Redesigning a minibinder against a plasmid stabilization system protein

The target is a plasmid stabilization system protein from Bacteroidota.

Target sequence: MPYTVLYHINAKSDITSAKLWYKDKLLSLEKRFVISIRKTINQITTNPLAFEVKYRDTRIAFTPTFPYGIHYHFNSKTNTITILALLHTSLAPNY

Starting binder: MTYEEVLKEFEEMAGKDMEAILEFLLEHVSRERLREVFDKAESEEEFLKAYIEMAARTKFELLNQ

This is the structural model for those sequences.
């Protein structure tokens, strides 16, 4: 059964801002960043339970190369994944 | 500091602040050289290793003139 995937506006803005930062610094890194984000989102949509709840029902899937976590909710009653934010690992809450 | 100590510092930093590492590299290494090194990597693991090692080598050389 496919999951519904929703993106919070803050998550879209976070991804865009990070992508543009890497593009400005070195174009080849922007490409690698985009691939890493897409791969991590695909992992979430393949198995939204694969990543532990870290705080307030929020799960964090960390990208394998870049120091970012994708914060999301999974509602099993509605089969809905909500991508909430992309946050730098140093800014992640310690709950 | 030894090369191994510098390498360990960048390994730890890469998990927290990869952007600071990139800014350091751009300050001391040409964009062309960085592109050549990073584009050779065939996996994310190879890329991360090359990234950390390039930073460590660059810093180690600066510390030892």
């Amino acid at each position: 059964m496919p999951y519904t995937v929703l993106y919070h506006i803050n998550a879209k803005s976070d991804i865009t801002s990070a992508k543009l930062w890497y593009k400005d610094k070195l174009l080849s890194l922007e490409k690698r960043f985009v691939i890493s984000i897409r791969k991590t989102i695909n992992q979430i949509t393949t198995n939204p339970l694969a990543f532990e709840v870290k705080y307030r029902d929020t799960r964090i899937a960390f990208t394998p190369t870049f120091p970012y976590g994708i914060h999301y909710h999974f509602n099993s009653k509605t089969n809905t994944i909500t991508i909430l934010a992309l946050l730098h690992t140093s800014l992640a809450p310690n709950y | 500091m030894t090369y191994e100590e510098v390498l360990k510092e960048f390994e730890e930093m890469a998990g927290k602040d990869m952007e600071a590492i990139l800014e350091f590299l751009l300050e001391h290494v040409s964009r062309e050289r960085l592109r050549e090194v990073f584009d050779k990597a065939e996996s994310e693991e190879e890329f991360l290793k090359a990234y950390i090692e390039m930073a460590a080598r660059t810093k180690f050389e600066l510390l030892n003139q």

All structures and outcomes here are computed predictions, and none has been measured experimentally.

1. The first round tries L34T in the binder's third helix. The starting design cannot be placed reliably on the target, so Leu34 has no known partners. The variant ranks worse and is dropped. Its placement is also uncertain, leaving no contacts to explain the result.

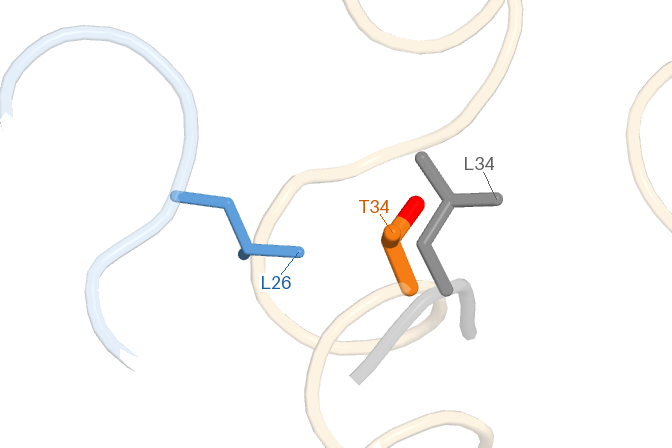
L34T near target Leu26, with the old side chain in gray, the new one in orange and the target in blue. Throughout, dashed lines are the polar contacts of just the one model drawn; the text follows the consensus of the predictions, so the two can differ.

2. L22M + E23P + F47L alters helices 2 and 4 of the starting design, again with no contacts to go on. This also ranks worse, and the starting design stays. No dependable binding mode appears. Proline may disturb helix 2, but the swaps cannot be judged separately.

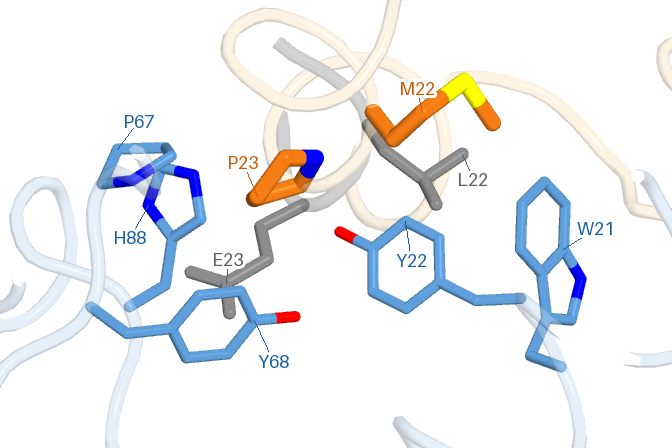
L22M and E23P near target Trp21, Tyr22 and His88, with the old binder superimposed on the new pose.

3. E23L replaces a helix 2 glutamate whose partners are likewise undefined. The design ranks better and becomes the best design so far. It now has a well-defined position, with Leu23 against target Trp21 and Lys25. An indole ring and the aliphatic stem of a lysine probably suit leucine better than they suit a carboxylate.

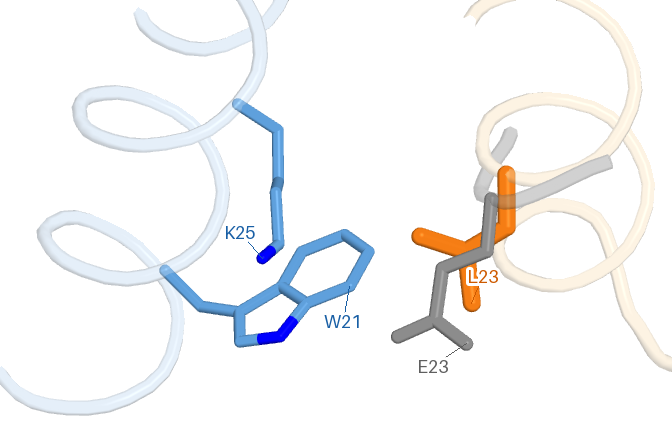
E23L beside target Trp21 and Lys25.

4. E19F + L22N + L23W reworks helix 2. Binder Glu19 lies against target Trp21 and Tyr22 and hydrogen-bonds to Tyr22, Tyr68 and His88. Both leucines touch target Trp21 and Lys25, and binder Leu22 also reaches target Tyr22, Leu26 and Leu29. A far weaker binder is expected, and the swaps are discarded. The variant has no reliable placement, plausibly because hydrogen bonds and hydrophobic packing are disrupted together.

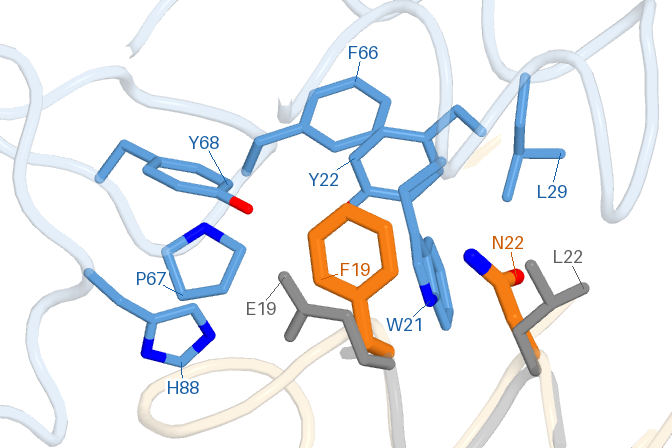
E19F and L22N overlaid on the earlier pose, near target Trp21, Tyr22, Leu29 and His88.

5. D17M changes a binder loop residue that makes no lasting contact with the target. The ranking is essentially unchanged, so Asp17 stays. Methionine finds no partner either. Elsewhere, binder Glu44 gains a hydrogen bond to target Ser36, while binder Phe38 and Tyr51 lose touch with target Leu29.

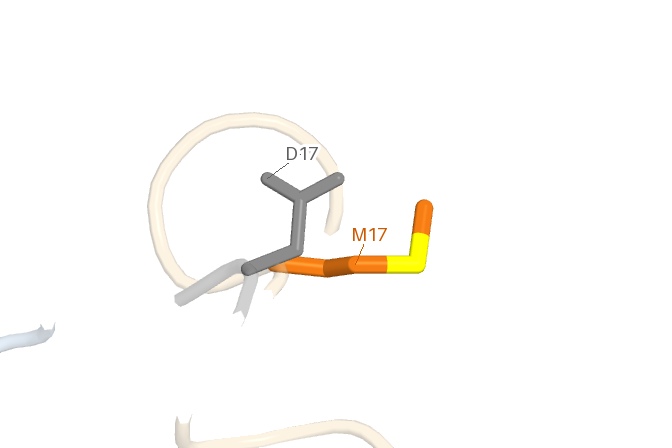
D17M, with no target residue near enough to show.

6. R31K sits in helix 3, where the arginine rests on target Leu26 and hydrogen-bonds to the backbone of target Lys25. The swap ranks better and is carried forward. Lysine keeps the Leu26 contact without the hydrogen bond, and binder Tyr51 leaves target Leu29. These contacts do not explain the gain, though they suggest the hydrogen bond is dispensable.

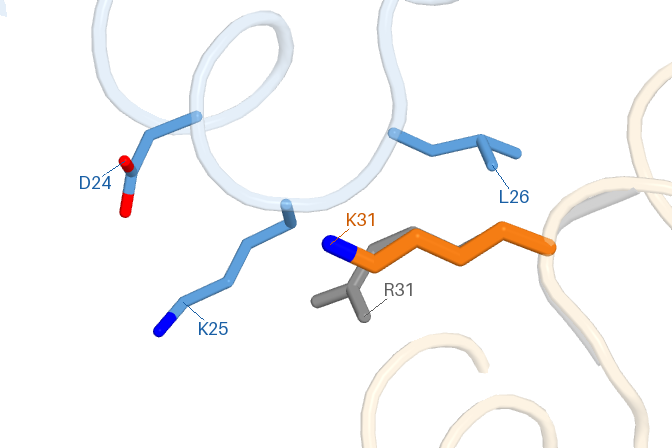
R31K beside target Asp24, Lys25 and Leu26.

7. M18F replaces a helix 2 methionine that lies against target Thr65, Phe66 and Pro67. It ranks about level with the best design so far and is not adopted. The ring trades target Thr65 for Tyr22. Meanwhile binder Glu19 stops packing against that tyrosine, and binder Glu44 loses its salt bridge to target Arg32, so gains and losses may cancel.

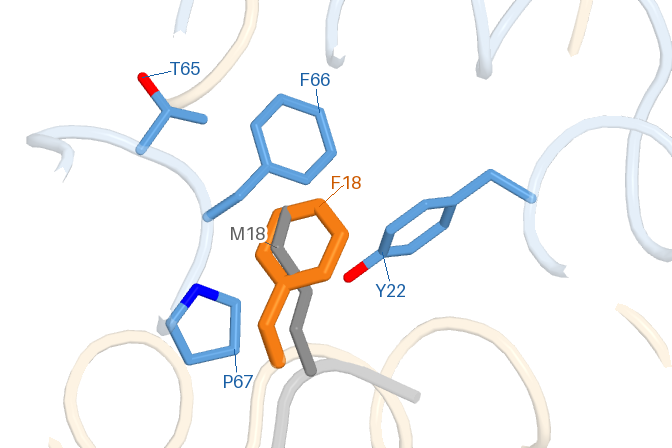
M18F among target Tyr22, Thr65, Phe66 and Pro67.

8. F47L is now tried alone. From helix 4, Phe47 contacts target Leu29, Arg32, Thr65 and Phe66. The variant ranks far worse and is rejected. Its position on the target becomes uncertain. Leucine is still hydrophobic, so this site probably needs the size and flat face of the ring.

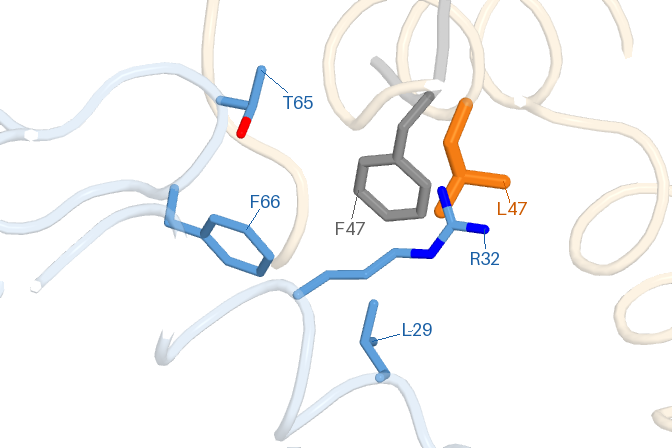
F47L among target Leu29, Arg32, Thr65 and Phe66.

9. L48Q changes the next residue in helix 4, a leucine that only grazes target Pro64 and Thr65. The prediction is a weaker binder, so leucine remains. Glutamine makes no persistent contact, although binder Glu19 picks up target Pro67. The leucine may provide useful cover at the rim or support the binder's own fold.

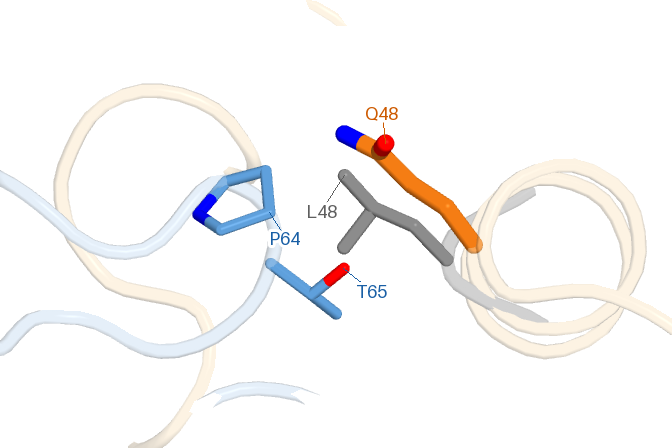
L48Q near target Pro64 and Thr65.

10. K31L + D39Y + F47Q spans helices 3 and 4. In the binder, Lys31 touches target Leu26, Asp39 brushes target Ser28 and Arg32, and Phe47 sits among target Leu29, Arg32, Thr65 and Phe66. The combination ranks far worse and is set aside. No trustworthy complex emerges. Given round 8, losing the ring could be enough, though the other swaps may contribute.

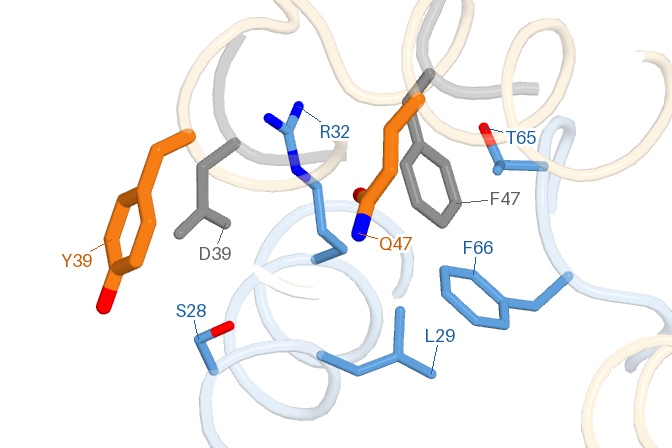
F47Q and D39Y overlaid on the earlier pose, near target Ser28, Leu29, Arg32 and Phe66.

11. F38L shrinks a helix 3 residue that leans on target Leu26 and hydrogen-bonds through its own backbone to target Arg32. It ranks worse and is not kept. The backbone bond survives, but Leu38 makes no packing contact. Binder Leu22 takes up target Leu26, and binder Glu44 loses its salt bridge to target Arg32. In this setting the smaller side chain seems to fall short of the target.

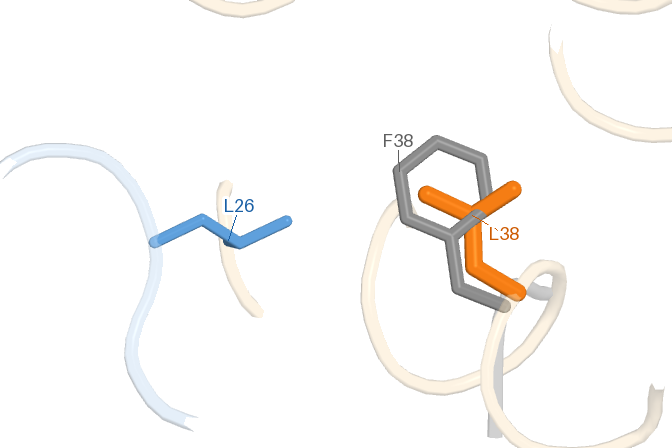
F38L near target Leu26.

12. E44P replaces a helix 4 glutamate that forms a salt bridge with target Arg32 and a hydrogen bond with target Thr65. The result is expected to bind far more weakly, and Glu44 stays. The variant cannot be placed with confidence. Proline's side chain can make neither interaction, and its ring may also distort the local backbone.

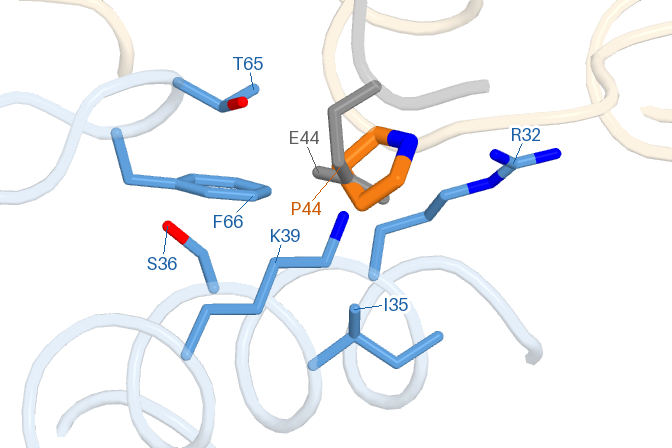
E44P overlaid on the earlier pose, near target Arg32, Ser36 and Thr65.

13. K16R + M18F + F38L involves helices 1, 2 and 3. In the binder, Lys16 skims target Pro67, His88 and Ser90, Met18 contacts target Thr65, Phe66 and Pro67, and Phe38 meets target Leu26 and Arg32. The trio ranks far better and becomes the best design so far. Arg16 only brushes target Pro67 and Thr89. Phe18 now touches target Leu29, Thr65 and Phe66, while Leu38 reaches target Ser28 and Leu29 and keeps its backbone bond. Binder Glu19 gains target Pro67 but loses its bond to Tyr68, binder Arg35 gains target Leu27, and binder Glu44 exchanges its salt bridge for a hydrogen bond to target Ser36. Neither M18F nor F38L helps alone, so they may fit jointly around target Leu29, although a role for K16R cannot be excluded.

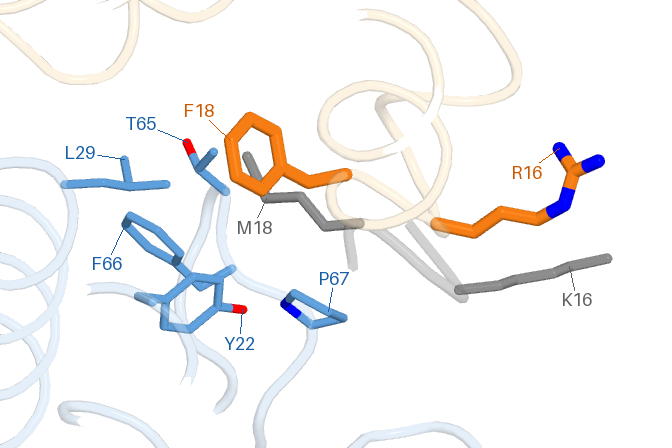
M18F and K16R with target Tyr22, Leu29, Thr65, Phe66 and Pro67.

14. L22K changes the helix 2 leucine that nestles against target Trp21, Tyr22 and Leu29. This ranks far worse, so leucine is retained. The model no longer settles on a binding mode, most likely because burying a charge among those aromatic and aliphatic groups is costly.

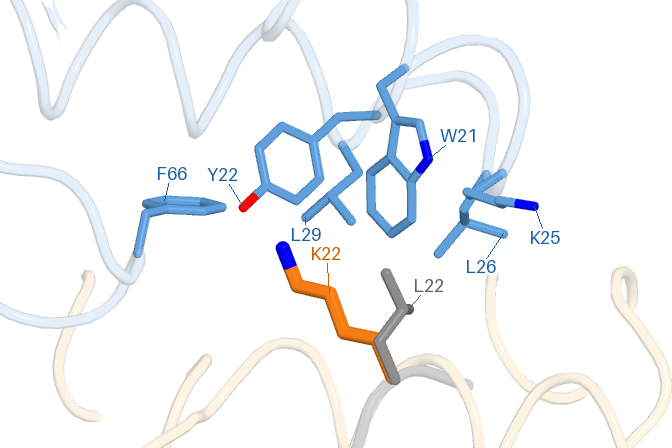
L22K overlaid on the earlier pose, near target Trp21, Tyr22 and Leu29.

15. E42D shortens a binder loop residue in marginal contact with target Arg32. Predicted binding is about the same, and Glu42 is left in place. Aspartate has no stable target contact, which suggests that the original one contributes little.

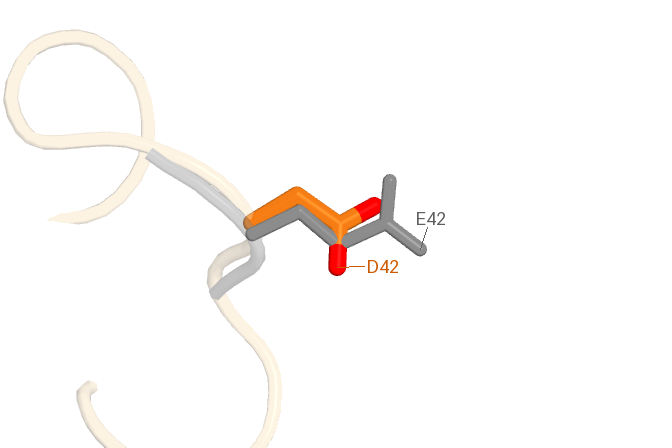
E42D, with no target residue within drawing distance.

16. L26V + L34I + F47Y makes one swap each in helices 2, 3 and 4. Binder Leu26 touches target Lys25, binder Leu34 touches the target's Leu26, and binder Phe47 meets target Leu29, Arg32 and Phe66. The variant ranks far worse and is dropped. Ile34 keeps its partner, but Val26 hardly reaches target Lys25, and Tyr47 retains only target Arg32. Binder Arg35 loses target Leu26 and Leu27, and binder Glu44 loses target Phe66, while binder Leu22 gains target Leu26. The added hydroxyl may push the ring off its hydrophobic seat, but that swap is not tested alone.

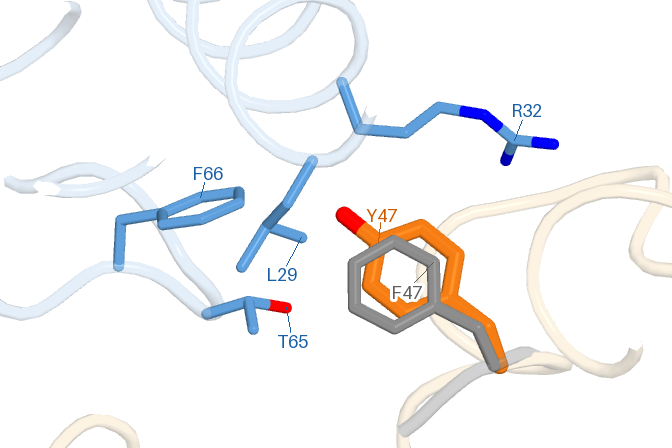
F47Y with target Leu29, Arg32, Thr65 and Phe66.

17. M13I + G15R + E19D changes two helix 1 positions that lack regular target contacts, along with Glu19 in helix 2, which lies against target Trp21, Tyr22 and Pro67 and hydrogen-bonds to Tyr22 and His88. A stronger binder is expected, and all three swaps are kept. Asp19 preserves those interactions, Ile13 and Arg15 find no steady partners, and binder Leu38 adds packing against target Arg32. The shorter acid may make the same bonds with less flexibility to lose, but the helix 1 swaps could also act indirectly.

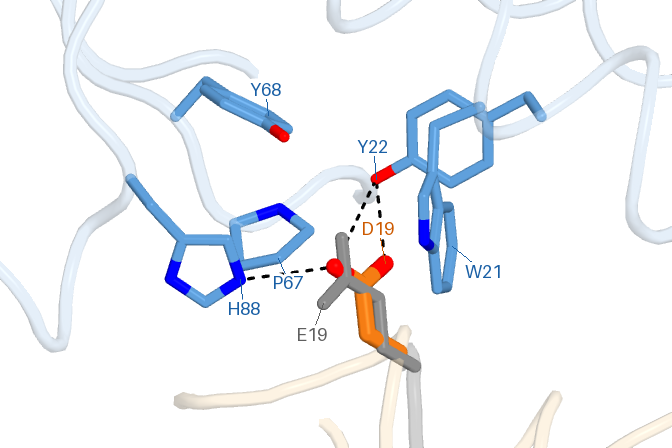
E19D among target Trp21, Tyr22, Pro67, Tyr68 and His88.

The best design overall comes from round 17 and carries M13I + G15R + K16R + M18F + E19D + E23L + R31K + F38L. It ranks far better than the start, and its interface is predicted with confidence.

Final binder: MTYEEVLKEFEEIARRDFDAILLFLLEHVSKERLREVLDKAESEEEFLKAYIEMAARTKFELLNQ

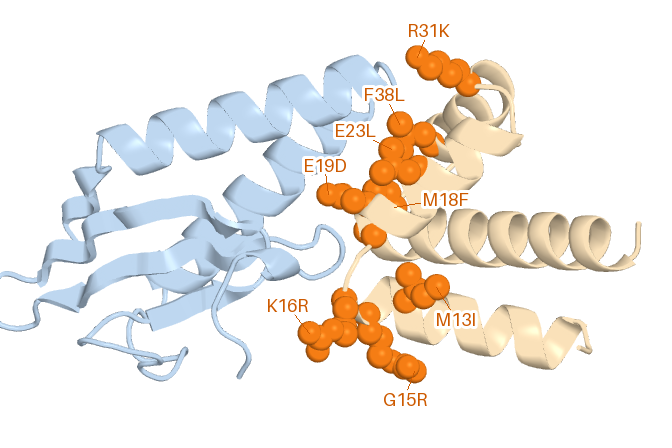
The final complex, with the target pale blue, the binder pale orange and side chains that differ from the start as orange spheres.

The predictions favor a binder that covers the target's Trp21, Tyr22, Leu29 and Phe66 with closely fitted hydrophobic side chains. On the binder, that means leucines at 22 and 23 and phenylalanine at 47. Phe18 and Leu38 are favored when introduced together with Arg16, though neither is on its own. Around this core, binder Leu26 covers target Lys25, binder Lys31, Leu34 and Arg35 gather on target Leu26, and binder Leu48 rests on target Thr65. Lysine is preferred to arginine at 31.

Polar contacts come from an acid at binder position 19, bonding to target Tyr22 and His88, and from binder Glu44, bonding to target Ser36 and Thr65. The backbone of binder Leu38 and Ala41 holds target Arg32. The predictions argue against lysine at binder position 22, proline at 44, glutamine at 48 and replacing the phenyl ring at 47, even with leucine. The loop swaps tried at 17 and 42 make little difference.